Editing a nanobody against a beetle C-type lectin domain

The target is a C-type lectin domain-containing protein from Callosobruchus maculatus, and the binder is a nanobody (VHH).

Target sequence: MKLVSIESLEKSELLVAGLTQFLGDSQSMKFWTSGKRYGNTWIWDSTGYPARYTNWGPGQPSKKGRKKTCIEAVLNITAETLKWNNMDCSVANYFICESPVHSQVHYVEP

Starting design: QVQLQESGGGLVQAGGSLRLSCAGSGRTSSILVSAWFRQAPGKEREFVSSIKSRDGKTVYRDSVKGRFTIARDNAANAVYLQMNSLKPEDTAVYYCAAFSRDFGVLYWGQGTQVTVSS

Predicted complex (target, then binder):
């Protein structure tokens, strides 16, 4: 299992559709993704590719705080949005995982 | 854990049809959303269609609306993608995906190749 990457609007909307059914209440939820900053570039650690699609929340990514190098996704159930913040990777948070795309005879954990 | 296995891919001429199947095994009762994605060589994986397990609501990529139909058979633990009026641009590996309520895990299948010749 690997932390989820959010490479497209449609994958983001799939996650929103799943999470809103799971939670059921009008609450926000925050969770870690595989997104990390390397220098000035945001990369999905789970895939190794740069983040071309982005959905940063208002004022994000924050330019303050050298340790805010991880992408946290923020679900707003009422608005049905999944906006991103950068945060210190050491902060405790929920996380969403996904299976690797592999043949059924070979499975690699994150 | 949920395991997903795609089948039904193959070679077809433009204008033809294929039906893809996604068989689920394991804790399939926990699946909230099922989806199809596809990936052509050298391109990023892209969304094709999704279906919610409980209410059956569907979403389609604009370029496949009217040609592709997603359906779920809860008794068979299977999701289907009926693909009609196929075009060479539809050539890709097609992946089944499922979002599980078991702490928010998105499962992927291994993929099935669809090749549309002109």
């Amino acid at each position: 299992m690997k932390l989820v990457s959010i490479e497209s609007l449609e994958k983001s909307e799939l996650l929103v559709a799943g999470l809103t059914q799971f939670l059921g209440d009008s609450q926000s939820m925050k969770f870690w993704t595989s997104g990390k900053r390397y220098g000035n570039t945001w990369i999905w650690d789970s895939t190794g590719y740069p983040a071309r699609y982005t959905n940063w929340g208002p004022g994000q990514p924050s330019k303050k705080g050298r340790k805010k190098t991880c992408i946290e996704a923020v679900l707003n159930i009422t608005a049905e949005t999944l906006k991103w913040n950068n945060m210190d990777c050491s902060v405790a948070n929920y996380f969403i995982c996904e299976s690797p795309v592999h043949s059924q005879v070979h499975y690699v954990e994150p | 854990q949920v395991q997903l296995q795609e089948s039904g891919g193959g070679l077809v001429q433009a204008g033809g049809s294929l039906r893809l199947s996604c068989a689920g095994s394991g804790r399939t009762s926990s699946i909230l959303v099922s989806a199809w994605f596809r990936q052509a060589p050298g391109k990023e994986r892209e969304f094709v269609s999704s279906i919610k397990s409980r209410d059956g609501k569907t979403v389609y990529r604009d370029s496949v609306k009217g040609r592709f139909t997603i359906a779920r058979d809860n008794a068979a633990n299977a999701v289907y993608l009926q693909m009609n009026s196929l075009k060479p641009e539809d050539t890709a590996v097609y992946y089944c995906a499922a979002f599980s309520r078991d702490f928010g895990v998105l499962y992927w299948g291994q993929g099935t190749q669809v090749t549309v010749s002109s």

Residues are numbered sequentially along each chain, without an antibody numbering scheme. Every structure here, like every gain, loss or tie, is estimated by computer rather than measured.

The starting design sits across a target helix and a nearby strand and loop. Along the helix, binder framework residues F37 and F47 cover the end around E10 and K11, while CDR1, CDR2 and CDR3 share the stretch from L14 to F22. CDR3 also reaches target M1 and forms backbone hydrogen bonds with target C97 and S99. Beyond it, binder W108 hydrogen-bonds to target E98. Each round edits the best design so far, called the baseline.

Round 1. The edits are F99->Y and Y107->L, both in CDR3. F99 lies against L15, G18 and L19 of the target helix, and Y107 touches target M1. Together they are predicted to be harmful, and the baseline stays. The variant has no reliable pose to inspect. A hydroxyl may be unwelcome among the target's leucines, or M1 may favor an aromatic partner, but the two effects cannot be separated.

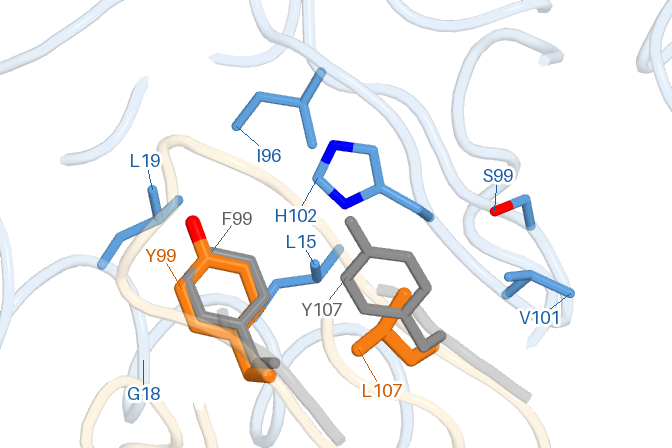
F99->Y and Y107->L with target L15, G18, L19, I96, S99, V101 and H102, showing old side chains in gray, new ones in orange and target residues in blue. These views use one predicted model apiece and draw its polar contacts as dashes; the text follows the consensus of the predictions, so the two can differ.

Round 2. CDR3 takes R101->I and V105->T. R101 rests on target F22, and V105 on target M1. Predicted affinity rises, and both edits enter the baseline. The new residues keep those partners, and binder F99 gains target I96, although binder V33 and A35 lose target L14. Isoleucine plausibly suits an aromatic surface without bringing a charge to it, but neither edit can be credited alone.

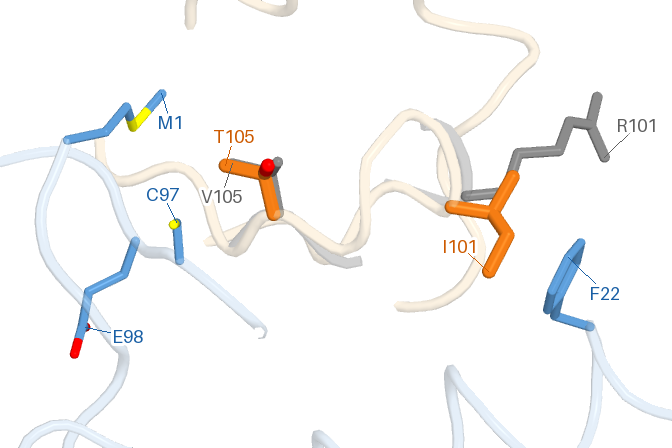
R101->I and V105->T with target M1, F22, C97 and E98.

Round 3. L106->Y changes a CDR3 residue that packs against target E98 and pairs its backbone with target C97 and S99. The variant ranks far worse and is dropped. No dependable pose emerges. Perhaps the ring is too bulky for this spot and disturbs the backbone pairing.

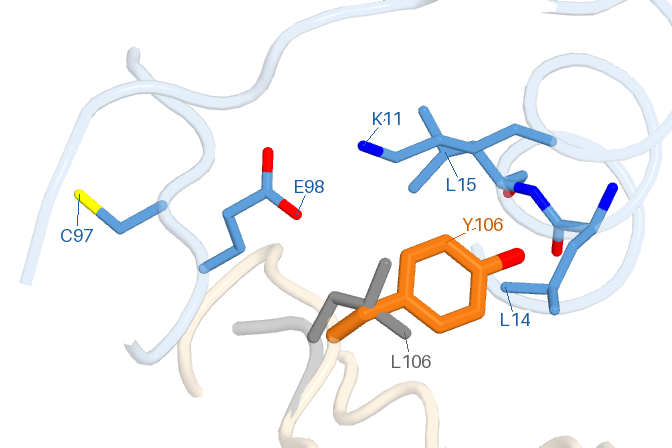
L106->Y laid onto the baseline's pose, with target K11, L14, L15, C97 and E98.

Round 4. In CDR2, K52->H replaces a lysine lying against target A17 and Q21. The edit is predicted to diminish binding, so lysine stays. Histidine keeps A17 but no longer reaches Q21. It is shorter, stiffer and usually uncharged, and any of these differences might matter.

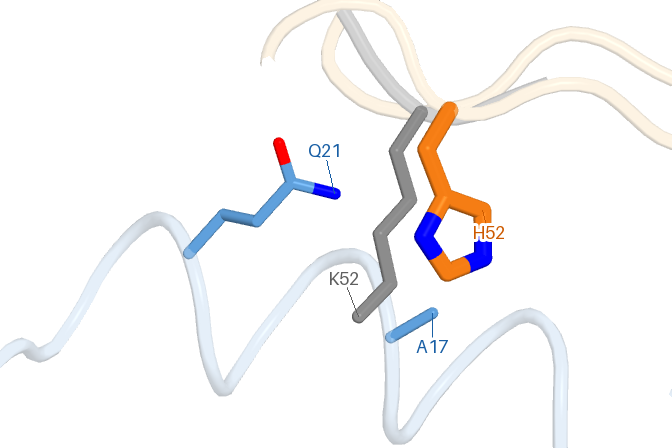
K52->H with target A17 and Q21.

Round 5. G104->L adds a side chain to a CDR3 position that so far meets the target through a backbone hydrogen bond with C97. This design is predicted to bind more tightly and becomes the baseline. Leucine preserves the bond and also reaches target F22. It probably fills a hydrophobic space that glycine leaves empty, and it may steady the loop as well.

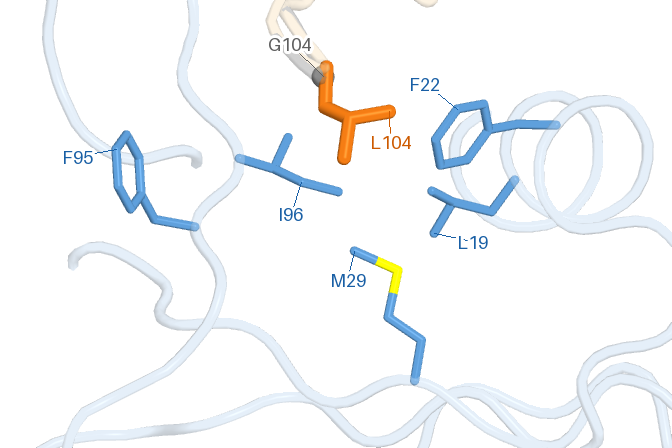
G104->L with target L19, F22, M29, F95 and I96.

Round 6. K52->W puts a large aromatic in place of the lysine beside target A17 and Q21. Predicted affinity falls, and the edit is discarded. Tryptophan touches both residues, while binder L32 picks up target F22 and binder V33 regains target L14. The contacts do not explain the loss, which is a reminder that touching more of the target need not help.

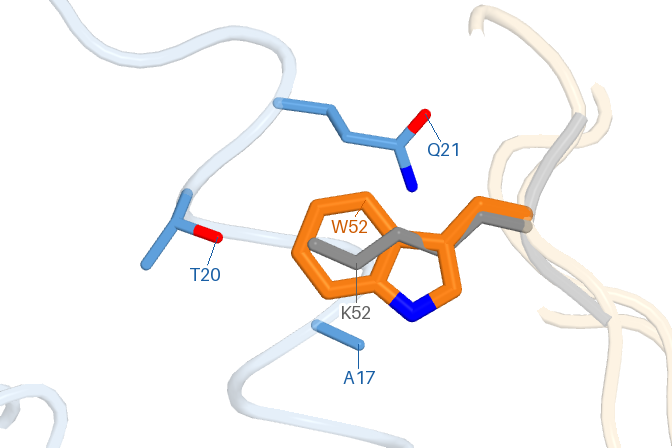
K52->W with target A17, T20 and Q21.

Round 7. With L106->W, the leucine that contacts target E98 and bonds to the backbone of C97 and S99 becomes tryptophan. The edit is predicted to be very harmful and is not kept. The model cannot place this variant with confidence. As with tyrosine, crowding beside the paired backbones is a reasonable guess.

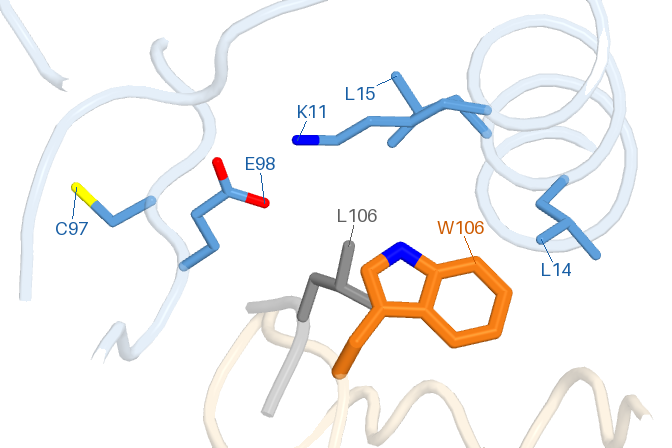
L106->W with target K11, L14, L15, C97 and E98.

Round 8. T105->Y enlarges a CDR3 residue that now touches target M1, C97 and E98. The result ranks worse, so threonine remains. Tyrosine holds C97 and E98 and adds target S99, but both it and binder Y107 lose M1. Binder L32 gains target F22, and binder F99 gains target L14. The ring may displace the target's N-terminus, at a cost these additions do not repay.

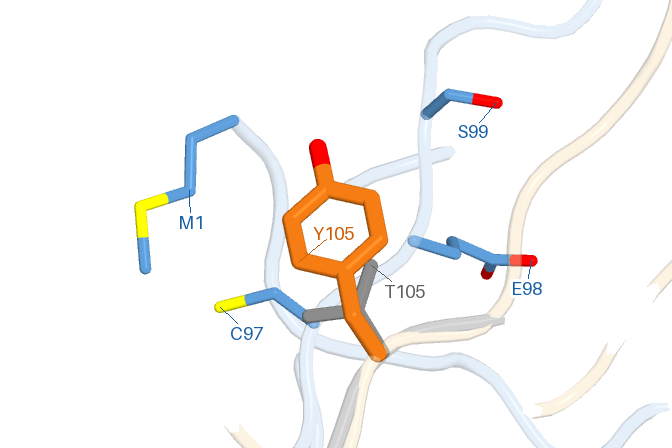
T105->Y with target M1, C97, E98 and S99.

Round 9. K52->M swaps the lysine against target A17 and Q21 for an uncharged chain of similar shape. The variant is predicted to bind more weakly and is set aside. Methionine keeps both contacts, and binder V33 regains target L14, so packing offers no explanation. Histidine, tryptophan and methionine all lack lysine's charged amine, which may be the common cause, though no charged partner is evident.

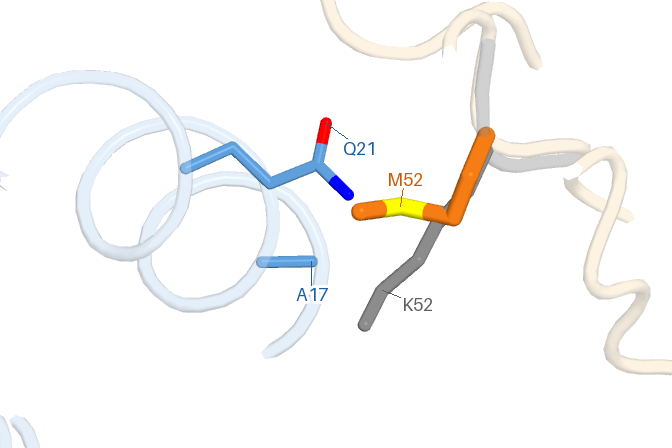
K52->M with target A17 and Q21.

Round 10. L106->G removes the side chain from the residue that lies on target E98 and pairs with C97 and S99. Predicted affinity falls sharply, leaving the baseline unchanged. There is no trustworthy pose, but excess bulk cannot be the problem here. Taken with the aromatics, this suggests that leucine is the right size to hold the backbone in its bonding position.

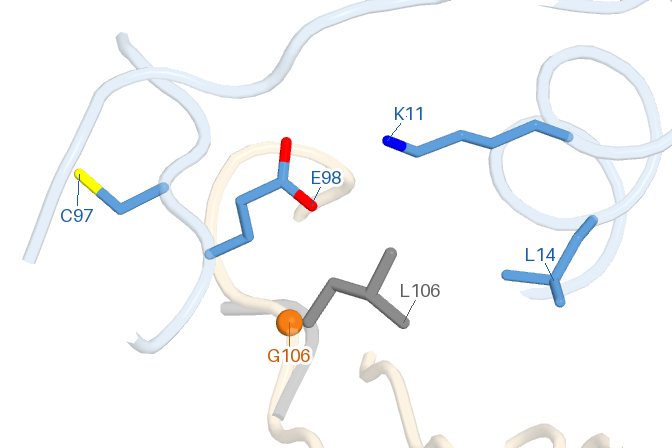
L106->G laid onto the baseline's pose, with target K11, L14, C97 and E98.

Round 11. In CDR1, V33->I adds one carbon to a residue touching target A17. The edit is predicted to boost binding and is carried forward. Isoleucine contacts target L14 instead, binder A35 returns to L14, and binder W108 packs against target E98. Meanwhile binder K52 loses A17 and binder R54 loses Q21. Better hydrophobic cover of L14 seems the likeliest benefit.

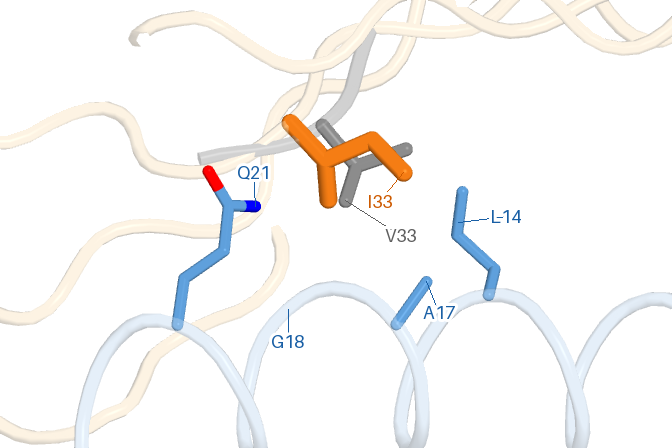
V33->I with target L14, A17, G18 and Q21.

Round 12. L106->Y is applied to the updated baseline, where leucine still meets target E98 and bonds to the backbone of C97 and S99. The edit is predicted to diminish binding greatly and is rejected. Again the pose is uncertain. The intervening changes at binder positions 33 and 104 apparently do nothing to accommodate the ring.

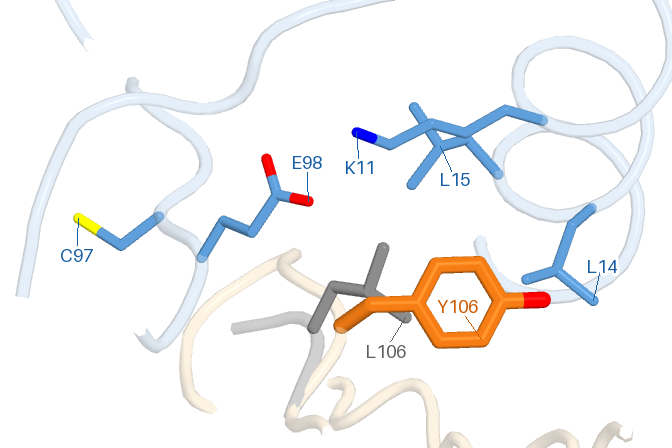
L106->Y laid onto the baseline's pose, with target K11, L14, L15, C97 and E98.

Round 13. L32->Q makes a CDR1 residue polar. The leucine rests on target G18 and forms a backbone hydrogen bond to target Q21. The edit is predicted to be harmless, but with no clear gain it is not adopted. Glutamine keeps G18 and loses the bond. Binder I101 gains target L19 and binder L106 gains target L14, while binder W108 loses its packing on E98. These shifts may cancel, and the position appears not to need a hydrophobic side chain.

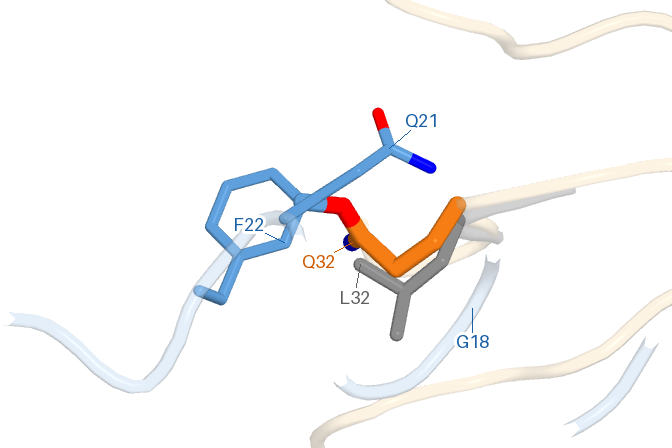
L32->Q with target G18, Q21 and F22.

Round 14. F99->S puts a small polar residue in place of the CDR3 ring that covers target L15, G18, L19 and I96. The design ranks much worse, and phenylalanine stays. No convincing pose is found. Serine presumably leaves a cavity over this hydrophobic patch, where G18, having no side chain, lets a ring lie close to the helix.

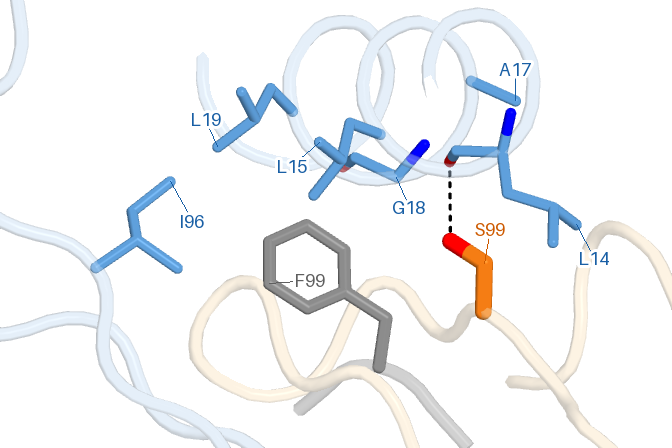
F99->S with target L14, L15, A17, G18, L19 and I96.

Round 15. L32->S shrinks the CDR1 leucine that touches target G18 and bonds through its backbone to target Q21. The edit is predicted to be helpful and joins the baseline. Serine keeps that bond, donates another to the backbone of G18, and fits against G18, Q21 and F22. Binder I33 gains G18 and binder I101 gains L19, though binder F99 loses I96 and binder L104 loses F22. Since glutamine brings no gain, the advantage probably comes from a short side chain with a well-placed hydroxyl rather than from polarity alone.

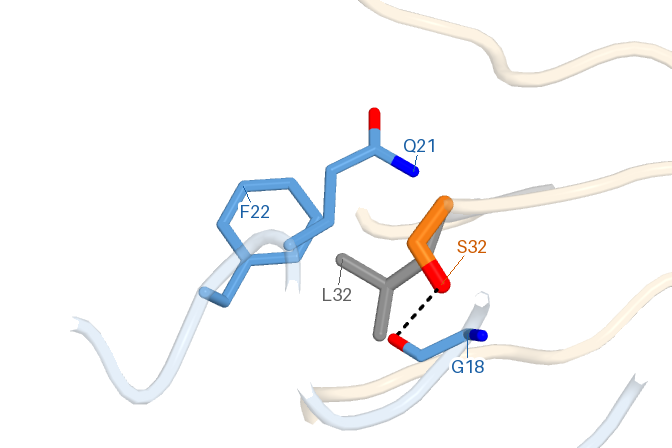
L32->S with target G18, Q21 and F22.

Round 16. F103->Y adds a hydroxyl to a CDR3 residue with no lasting target contact. Predicted affinity is essentially unchanged, and the baseline stands. Tyrosine also stays clear of the target, and the only contact lost is between binder F37 and target K11. A conservative change away from the interface probably has little to act on.

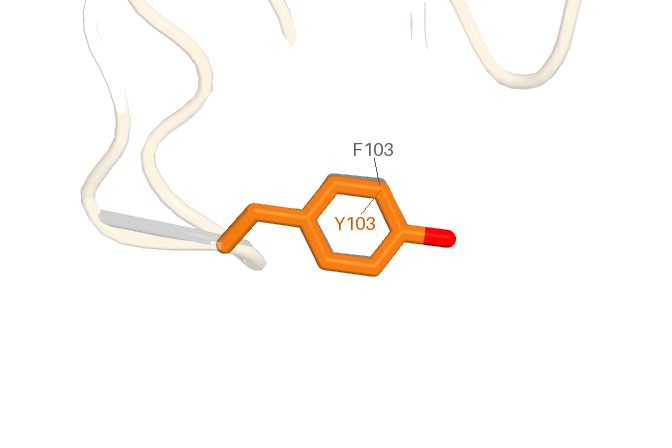
F103->Y, with no target residue close enough to be drawn.

The best design overall is the one from round 15, carrying L32->S, V33->I, R101->I, G104->L and V105->T. It ranks far better than the start, and its interface is predicted with confidence.

Final design: QVQLQESGGGLVQAGGSLRLSCAGSGRTSSISISAWFRQAPGKEREFVSSIKSRDGKTVYRDSVKGRFTIARDNAANAVYLQMNSLKPEDTAVYYCAAFSIDFLTLYWGQGTQVTVSS

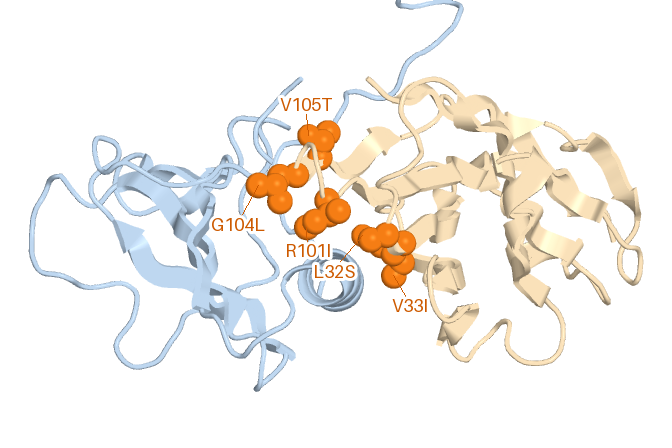
The whole final complex, with the target in pale blue, the binder in pale orange and side chains that differ from the start as orange spheres.

On the target helix, the predictions favor hydrophobic cover matched to the surface. Binder F99 lies over L15, G18 and L19, and isoleucine at binder position 33 covers L14 and G18. Binder position 32 does best with a small serine that can bond to the helix backbone, and position 52 with lysine beside A17 and Q21. Binder I101, on L19 and F22, is favored only as a pair with T105, on M1 and C97.

Along target C97 to S99, the predictions favor backbone pairing supported by leucines at binder positions 104 and 106, with L104 reaching target F31 in the final model. Framework contacts are present but untested, including binder W108 with target E98 and a salt bridge from binder E44 to target R52.

The changes the predictions most strongly disfavor are aromatics or glycine at binder position 106 and serine at 99. Also best avoided are tyrosine at 105, replacing K52 with histidine, tryptophan or methionine, and combining F99->Y with Y107->L.